# Recognition of a bacteriocin immunity protein by a nanobody

The target is a bacteriocin immunity protein from Lactobacillaceae.

Target sequence: MSTQSQITQTQVLDAISRAALMLERQDAAQSGLQLLLNEFRRSLLQTSGQAATTVLYHGKIKSYLLQHPSNYPDSVAALSSLLDHFVAAQ

Starting nanobody, numbered sequentially rather than by an antibody scheme: QVQLQESGGGLVQPGGSLRLSCAASGFTFSDYHMSWVRQAPGEGREWVSDINGGSGEKYYADSVKGRFTIARDNVKNTLYLLMDSLKSDDTAVYYCARYNPNSLNFLEDIYWGQGTQVTVSS

In silico complex, binder last:
């Protein structure tokens, strides 16, 4: 196992929250991401399969961002990077 | 009832310093993540900094790293933003916000303060 700390569910939930906090509701792409992030949060809070859920939503978020370009806040890139590292360590 | 009241804003010259405070009441302060967000005239909101409720871990926007420090006092239920090396681009209304990272109704559970004006001008 690498010496890097393992990414926790708490860290993932916090990153989702920071990303969602600054999304612009009048921007259609950002509003849609808001809904996806809320779904991700709910799934993590209601599941025993947190790792599988995180892998699933990492894929959904990457696909969404590719299909819906926008001037997203930096917190979205931070979330995407955290999820990239999470998936790489599985 | 939940209350967040910001204070400490004002007029300051470039290179100056300010300390913002956000007095919280009506909820268990230590359970919530706290954030500073700013909005300049005619612009969207810009996230500035977060501090976690449990861990006290701190996060900063790139635009303020090295100049701003977020802190919280869970005994006094007060959030702080120490701002050094202020620039004209820092001119904005600064809001504190609380949010529960475990809330299923995240957007409905965010509570915003009323804001405090920071103006950086010579």
């Amino acid at each position: 196992m690498s010496t890097q700390s393992q990414i926790t569910q708490t860290q993932v939930l916090d990153a989702i929250s920071r990303a969602a906090l600054m999304l612009e509701r009048q921007d259609a792409a950002q509003s849609g991401l808001q809904l996806l992030l809320n779904e991700f949060r709910r799934s993590l809070l209601q599941t025993s399969g947190q790792a599988a859920t995180t892998v699933l939503y990492h894929g959904k978020i990457k696909s969404y961002l590719l299909q819906h370009p926008s001037n997203y806040p930096d917190s979205v890139a931070a979330l995407s990077s955290l999820l990239d590292h999470f998936v790489a360590a599985q | 009832q939940v209350q967040l009241q910001e204070s400490g804003g004002g007029l300051v010259q470039p290179g100056g310093s300010l300390r913002l405070s956000c007095a919280a009441s009506g909820f268990t302060f230590s359970d919530y993540h706290m954030s500073w967000v700013r909005q300049a005239p005619g612009e969207g909101r810009e996230w500035v900094s977060d501090i976690n409720g449990g861990s006290g871990e701190k996060y900063y926007a790139d635009s303020v790293k090295g100049r701003f420090t977020i802190a919280r006092d869970n005994v006094k239920n007060t959030l702080y933003l120490l701002m050094d090396s202020l620039k004209s681009d820092d001119t904005a209304v600064y809001y504190c916000a609380r949010y529960n990272p475990n809330s299923l109704n995240f957007l409905e559970d965010i509570y915003w303060g009323q804001g405090t004006q920071v103006t950086v001008s010579s």

All structures and binding outcomes here are computed predictions, and none comes from an experiment.

## 1. S103Y and F106T

S103Y with F106T versus the starting design, the first incumbent: the predicted advantage goes to the incumbent. In the binder's CDR3 loop, S103 makes a backbone hydrogen bond to target R41, while F106 lies against target S17, A20, L21 and R41. The mutant has no reliable modelled position. Threonine may be too small to cover that patch, though the bulk added at 103 could also contribute.

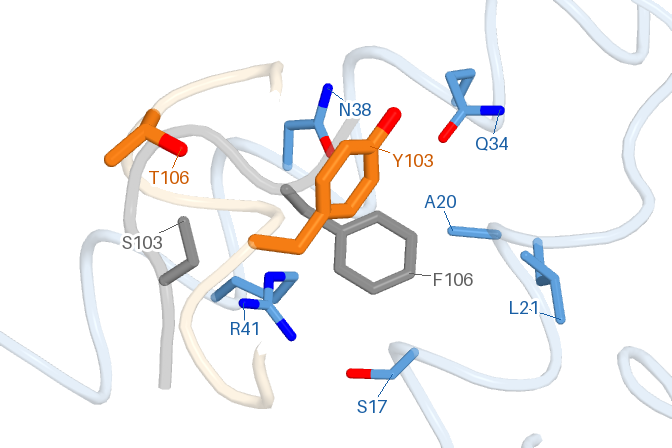
F106T and S103Y, overlaid on the earlier pose, with old side chains gray, new ones orange and target S17, A20, L21, Q34, N38 and R41 blue. These views use one predicted model apiece and draw its polar contacts as dashes; the text follows the consensus of the predictions, so the two can differ.

## 2. D50Y and L107S

For D50Y with L107S, the predicted consequence for complex formation is a loss. The incumbent's D50, in CDR2, rests against target R18, and its L107, in CDR3, against target Q34. The mutant's placement is uncertain, but removing a negative charge beside an arginine is a plausible cost.

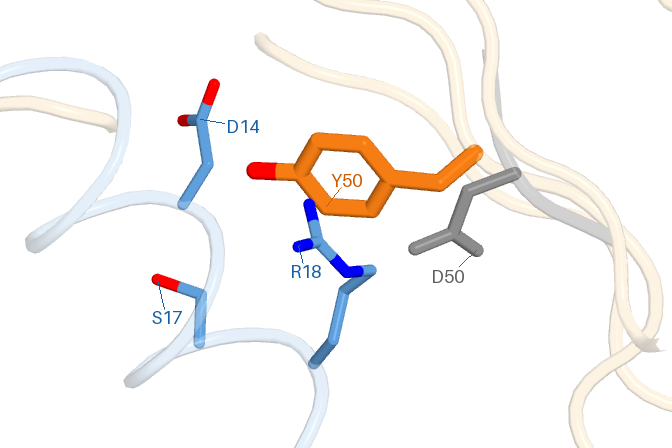
D50Y with target D14, S17 and R18.

## 3. E57I and N100D

Binding is modelled for E57I with N100D, and the pair helps. Binder position 57, in CDR2, has no steady contact before or after, and position 100, in CDR3, keeps its backbone hydrogen bond to target R41. Elsewhere, binder Y59 gains packing and a hydrogen bond with target D14 as binder H33 loses its bond there, and framework R45 bonds to the backbone of target L21. Aspartate may suit the nearby arginine, but neither edit can be credited alone. Both are carried forward.

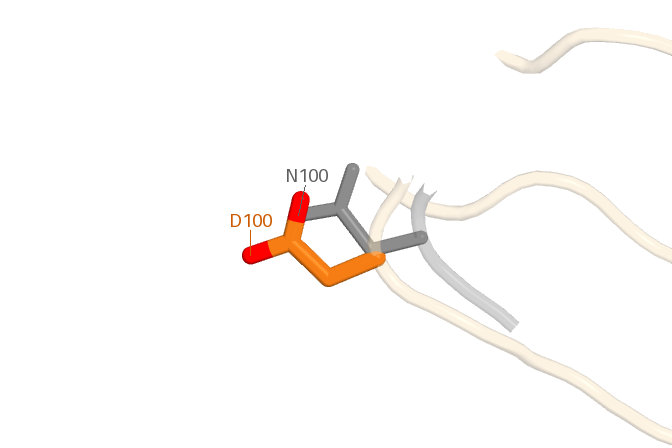
N100D, with no target residue close enough to draw.

## 4. F106Y and L107G

F106Y with L107G versus the incumbent: a large predicted advantage to the incumbent. Binder F106 contacts target S17, A20 and R41, and L107 meets target Q34 and N38. No dependable arrangement emerges for the mutant. Tyrosine's hydroxyl may be hard to accommodate where the plain ring sits, while glycine removes the neighboring side chain.

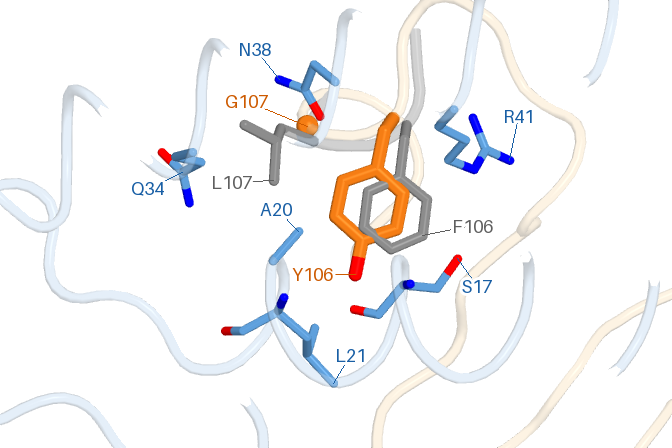
F106Y and L107G, overlaid on the earlier pose, with target S17, A20, L21, Q34, N38 and R41.

## 5. Y59K and F106L

The computed consequence of Y59K with F106L is a loss of binding. In CDR2, Y59 hydrogen-bonds to target D14 and lies against target D14 and R18. Lysine gives up these contacts and puts a positive charge near the arginine, and binder N52 also loses its bond to target D14. L106 still reaches target S17 and R41 but trades target A20 for L21. Repulsion and lost hydrogen bonds are likely contributors.

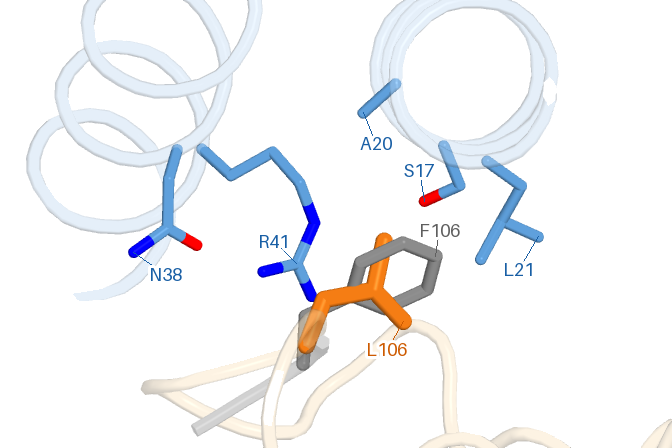
F106L with target S17, A20, L21, N38 and R41.

## 6. S103P and F106Y

Binding is modelled for S103P with F106Y, and the pair hurts it badly. The mutant cannot be placed with confidence. Proline restricts the backbone and lacks an amide hydrogen, so it could disrupt the bond between binder S103 and target R41. F106Y also appears in mutant 4, which casts suspicion on tyrosine without isolating it.

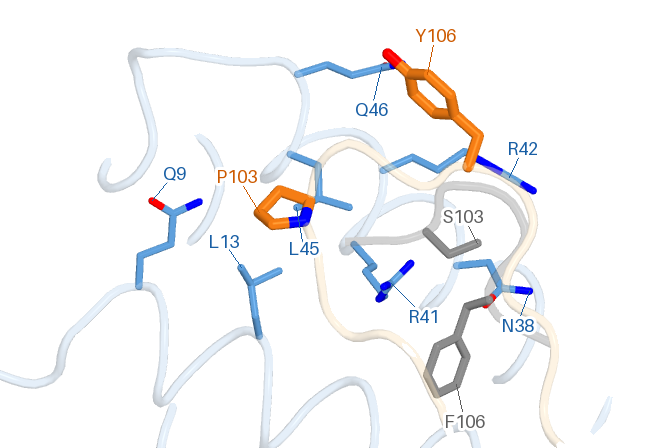
F106Y and S103P, overlaid on the earlier pose, with target residues including N38, R41, R42 and L45.

## 7. P101A and I110A

P101A with I110A versus the incumbent: a tie in predicted binding. In CDR3, A101 preserves the backbone hydrogen bond to target R41, while A110 only grazes target L21, where isoleucine packs. Binder D100 loses its bond to target R41, but new contacts may compensate, including binder Y99 against target L21 and a bond from binder H33 to target D14. Neither edit is kept.

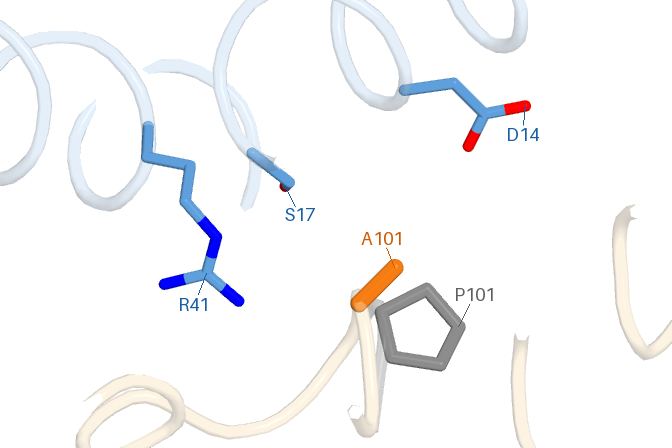
P101A with target D14, S17 and R41.

## 8. L107G and I110V

For L107G with I110V, the expected consequence for complex formation is a gain. Glycine gives up leucine's contacts with target Q34 and N38, valine stays against target L21, and binder F106 now reaches that leucine too. Smaller side chains may let CDR3 settle more closely. Glycine is tolerated here, which points further toward F106Y as the problem in mutant 4. Both edits join the incumbent.

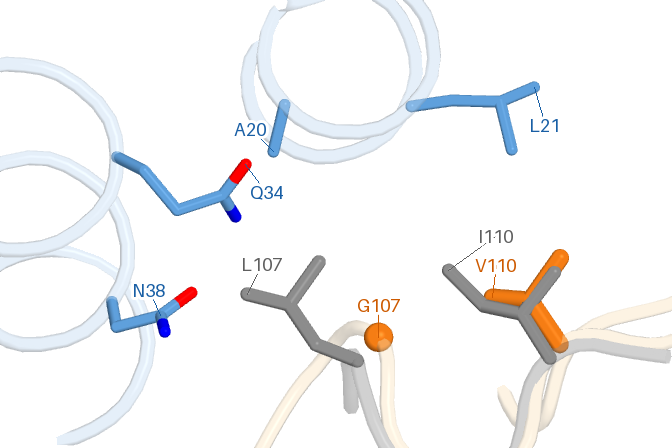
L107G and I110V with target A20, L21, Q34 and N38.

## 9. Y59E and S103R

Binding is computed for Y59E with S103R, and it suffers greatly. The mutant has no trustworthy bound geometry, so only the old contacts offer clues. Glutamate replaces a hydrogen-bonding ring with a negative charge near target D14, and arginine adds a positive charge where the binder's backbone meets target R41. Either could be repelled.

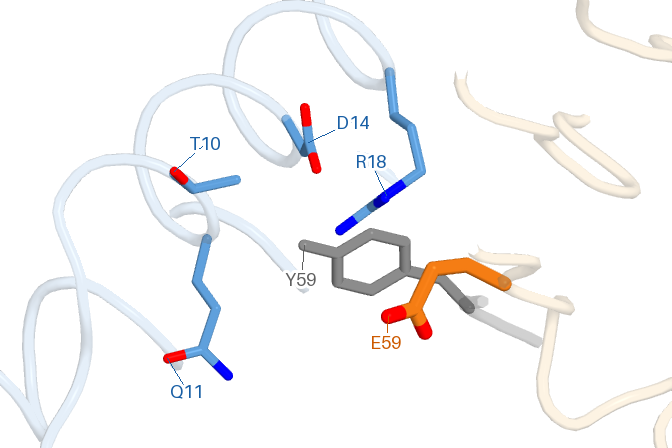
Y59E with target T10, Q11, D14 and R18.

## 10. Y99F and P101L

Y99F with P101L versus the incumbent: the incumbent is far ahead in predicted binding. Binder Y99 rests on target S17, and P101 makes a backbone bond to target R41. The mutant's contacts are unresolved. Since alanine is tolerated at 101 in mutant 7, leucine's bulk or the missing hydroxyl at 99 seems a likelier cause than the loss of proline itself.

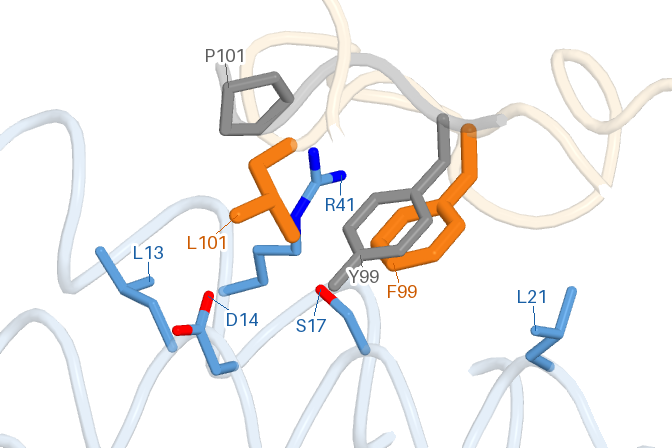
P101L and Y99F with target L13, D14, S17, L21 and R41.

## 11. H33K and I57H

The predicted consequence of H33K with I57H is a large loss of binding. In CDR1, H33 only brushes target D14, whereas lysine forms a salt bridge with it but also approaches target R18. Binder N52 and Y59 both lose their hydrogen bonds to target D14, and H57 makes no steady contact. One new salt bridge may not repay a disrupted network and a nearby like charge.

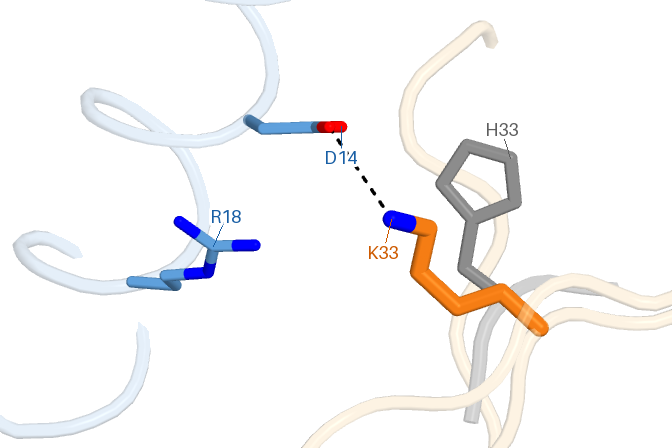
H33K with target D14 and R18.

## 12. I57R and L104I

Binding is modelled for I57R with L104I, and it falls sharply. In CDR3, L104 contacts target R42 and L45 and makes a backbone hydrogen bond to that arginine. Isoleucine keeps only the packing against target R42, perhaps because it branches closer to the backbone. Binder R57 merely skims target Q11, and binder Y59 stops packing against target D14, so either edit may be responsible.

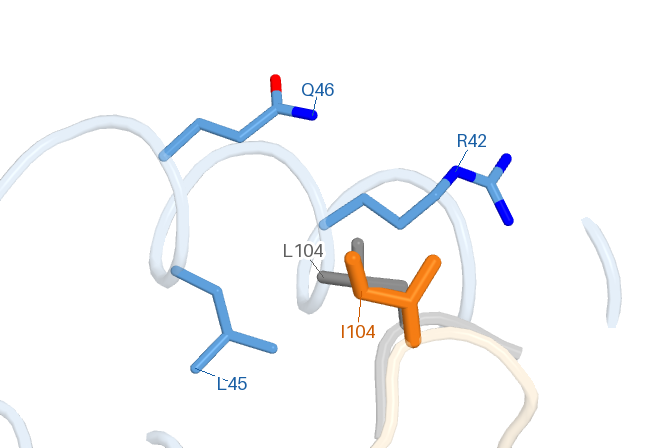
L104I with target R42, L45 and Q46.

## 13. S35Y and D50L

S35Y with D50L versus the incumbent: a wide predicted margin for the incumbent. Binder D50 by now forms a salt bridge with target R18, which leucine cannot supply. S35, in CDR1, lies just within reach of target L21, and tyrosine may crowd that space. The modelled complex is too uncertain to distinguish these explanations.

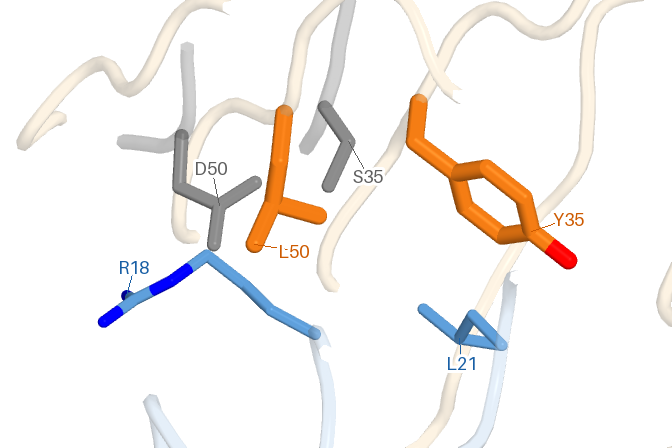
D50L and S35Y with target R18 and L21.

## 14. I57E and D100S

For I57E with D100S, the computed consequence for complex formation is a large loss. Binder position 57 gives up a faint contact with target T10, S100 keeps the backbone bond to target R41, and binder Y59 no longer packs against target D14. These small changes explain little, although the result agrees with mutant 3 in favoring the combination of I57 and D100.

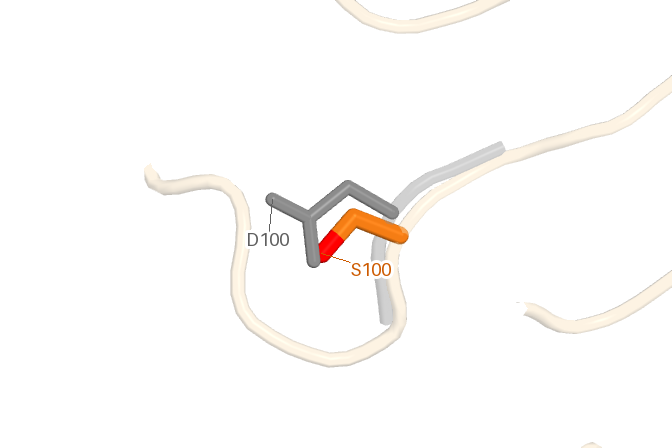
D100S, with no target residue close enough to draw.

## 15. D31N and H33T

Binding is modelled for D31N with H33T, and the pair improves it. Neither new CDR1 residue steadily touches the target. Histidine's marginal contact with target D14 disappears, and binder D50 loses its packing against target R18 while retaining the salt bridge. The contacts do not account for the gain. Both edits are carried forward.

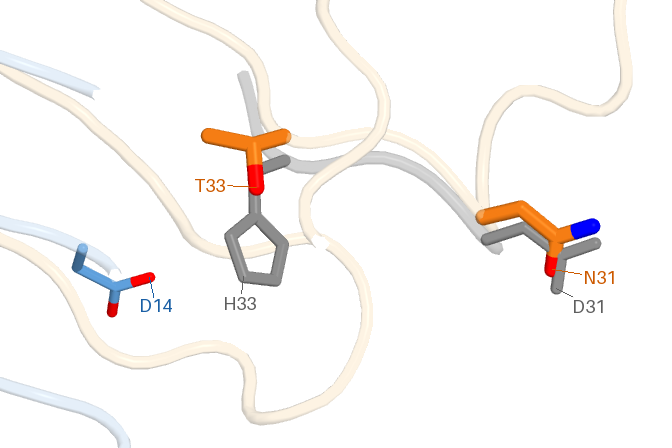
H33T and D31N with target D14.

## 16. G53L and F106P

G53L with F106P versus the incumbent: predicted binding strongly favors the incumbent. Binder position 53, in CDR2, has no steady contact either way. F106 covers target S17, A20, L21 and R41 and makes a backbone bond to target N38, whereas proline packs only against target N38 and R41. New backbone bonds, from binder P106 to target Q34 and binder G107 to target R25, apparently cannot replace the ring's coverage.

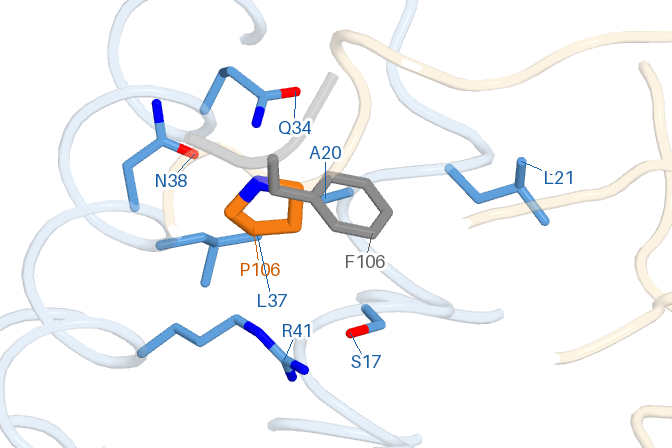
F106P with target S17, A20, L21, Q34, L37, N38 and R41.

## 17. I57R and V110I

The expected consequence of I57R with V110I is a large loss of binding. Binder R57 finds no steady partner, and I110 rests against target L21 as valine does, so the contacts leave the drop unexplained. Every replacement of I57 so far accompanies a large loss, though always alongside another edit.

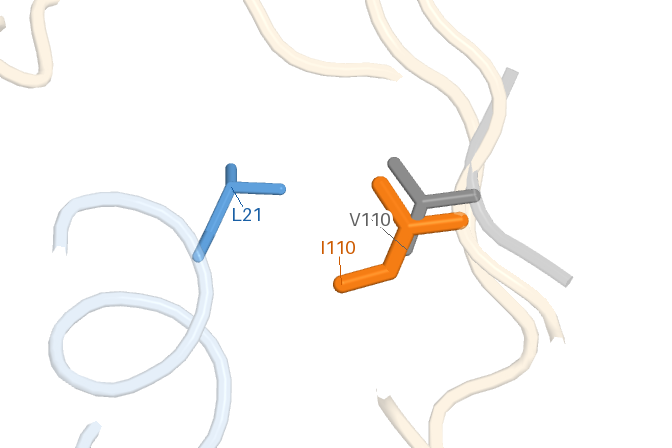
V110I with target L21.

## 18. D50V and D100Y

Binding is computed for D50V with D100Y, and the pair harms it severely. No convincing bound arrangement emerges. Valine cannot maintain the salt bridge to target R18, and tyrosine might disturb the binder's backbone where it bonds to target R41. Both edits remove negative charge from a binder that faces several arginines.

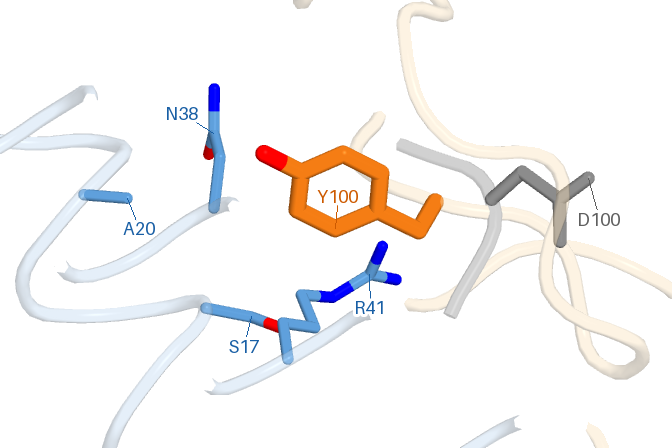
D100Y, overlaid on the earlier pose, with target S17, A20, N38 and R41.

## 19. L104I and F106I

L104I with F106I versus the incumbent: a large predicted advantage to the incumbent. Binder position 104 loses target L45 and Q46 and its backbone bond to target R42. Position 106 loses target L21 and its backbone bond to target N38, and binder D100 no longer bonds to target R41. The two β-branched side chains seem to cost both reach and backbone fit.

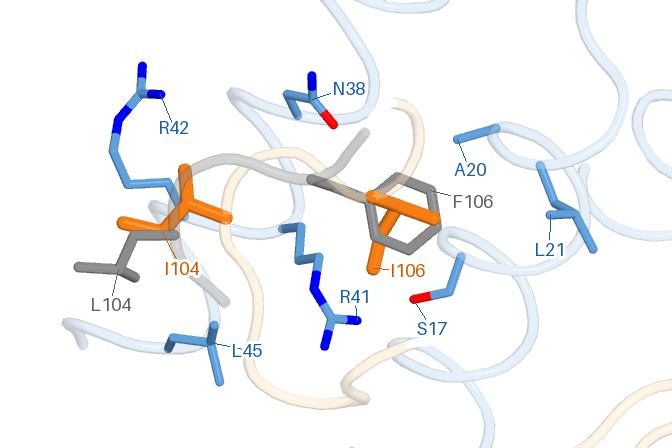
F106I and L104I with target S17, A20, L21, N38, R41, R42 and L45.

## What the target favors

The best design is mutant 15, which carries D31N, H33T, E57I, N100D, L107G and I110V. It is predicted to bind far better than the starting nanobody, with a confidently modelled interface.

Final sequence: QVQLQESGGGLVQPGGSLRLSCAASGFTFSNYTMSWVRQAPGEGREWVSDINGGSGIKYYADSVKGRFTIARDNVKNTLYLLMDSLKSDDTAVYYCARYDPNSLNFGEDVYWGQGTQVTVSS

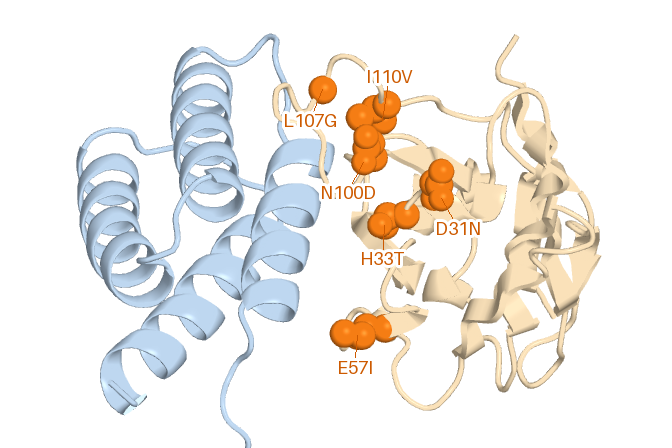
The whole final complex, with the target pale blue, the binder pale orange and side chains that differ from the start as orange spheres.

Because every mutant carries two edits, preferences at single positions remain inferences. The predictions favor a CDR3 that holds target R41 through backbone hydrogen bonds from binder positions 100, 101 and 103. Alongside these, they favor phenylalanine at 106 across target S17, A20, L21 and R41, and leucine at 104 against target R42, L45 and Q46. Binder V110 and W112 supply hydrophobic cover for target L21, as framework V37 and W47 do for target M22.

In CDR2, the favored arrangement pairs an aspartate at 50 with target R18 and offers target D14 neutral hydrogen-bond partners, binder N52 and Y59. The predicted gains come from edits around these anchors: I57 with D100, G107 with V110, and N31 with T33.

The predictions argue against replacing binder F106, L104, D50 or I57, putting either charge at 59, placing lysine at 33, or introducing bulky residues or proline at 103. They favor keeping the central side chains intact and adjusting the positions that touch the target lightly or not at all.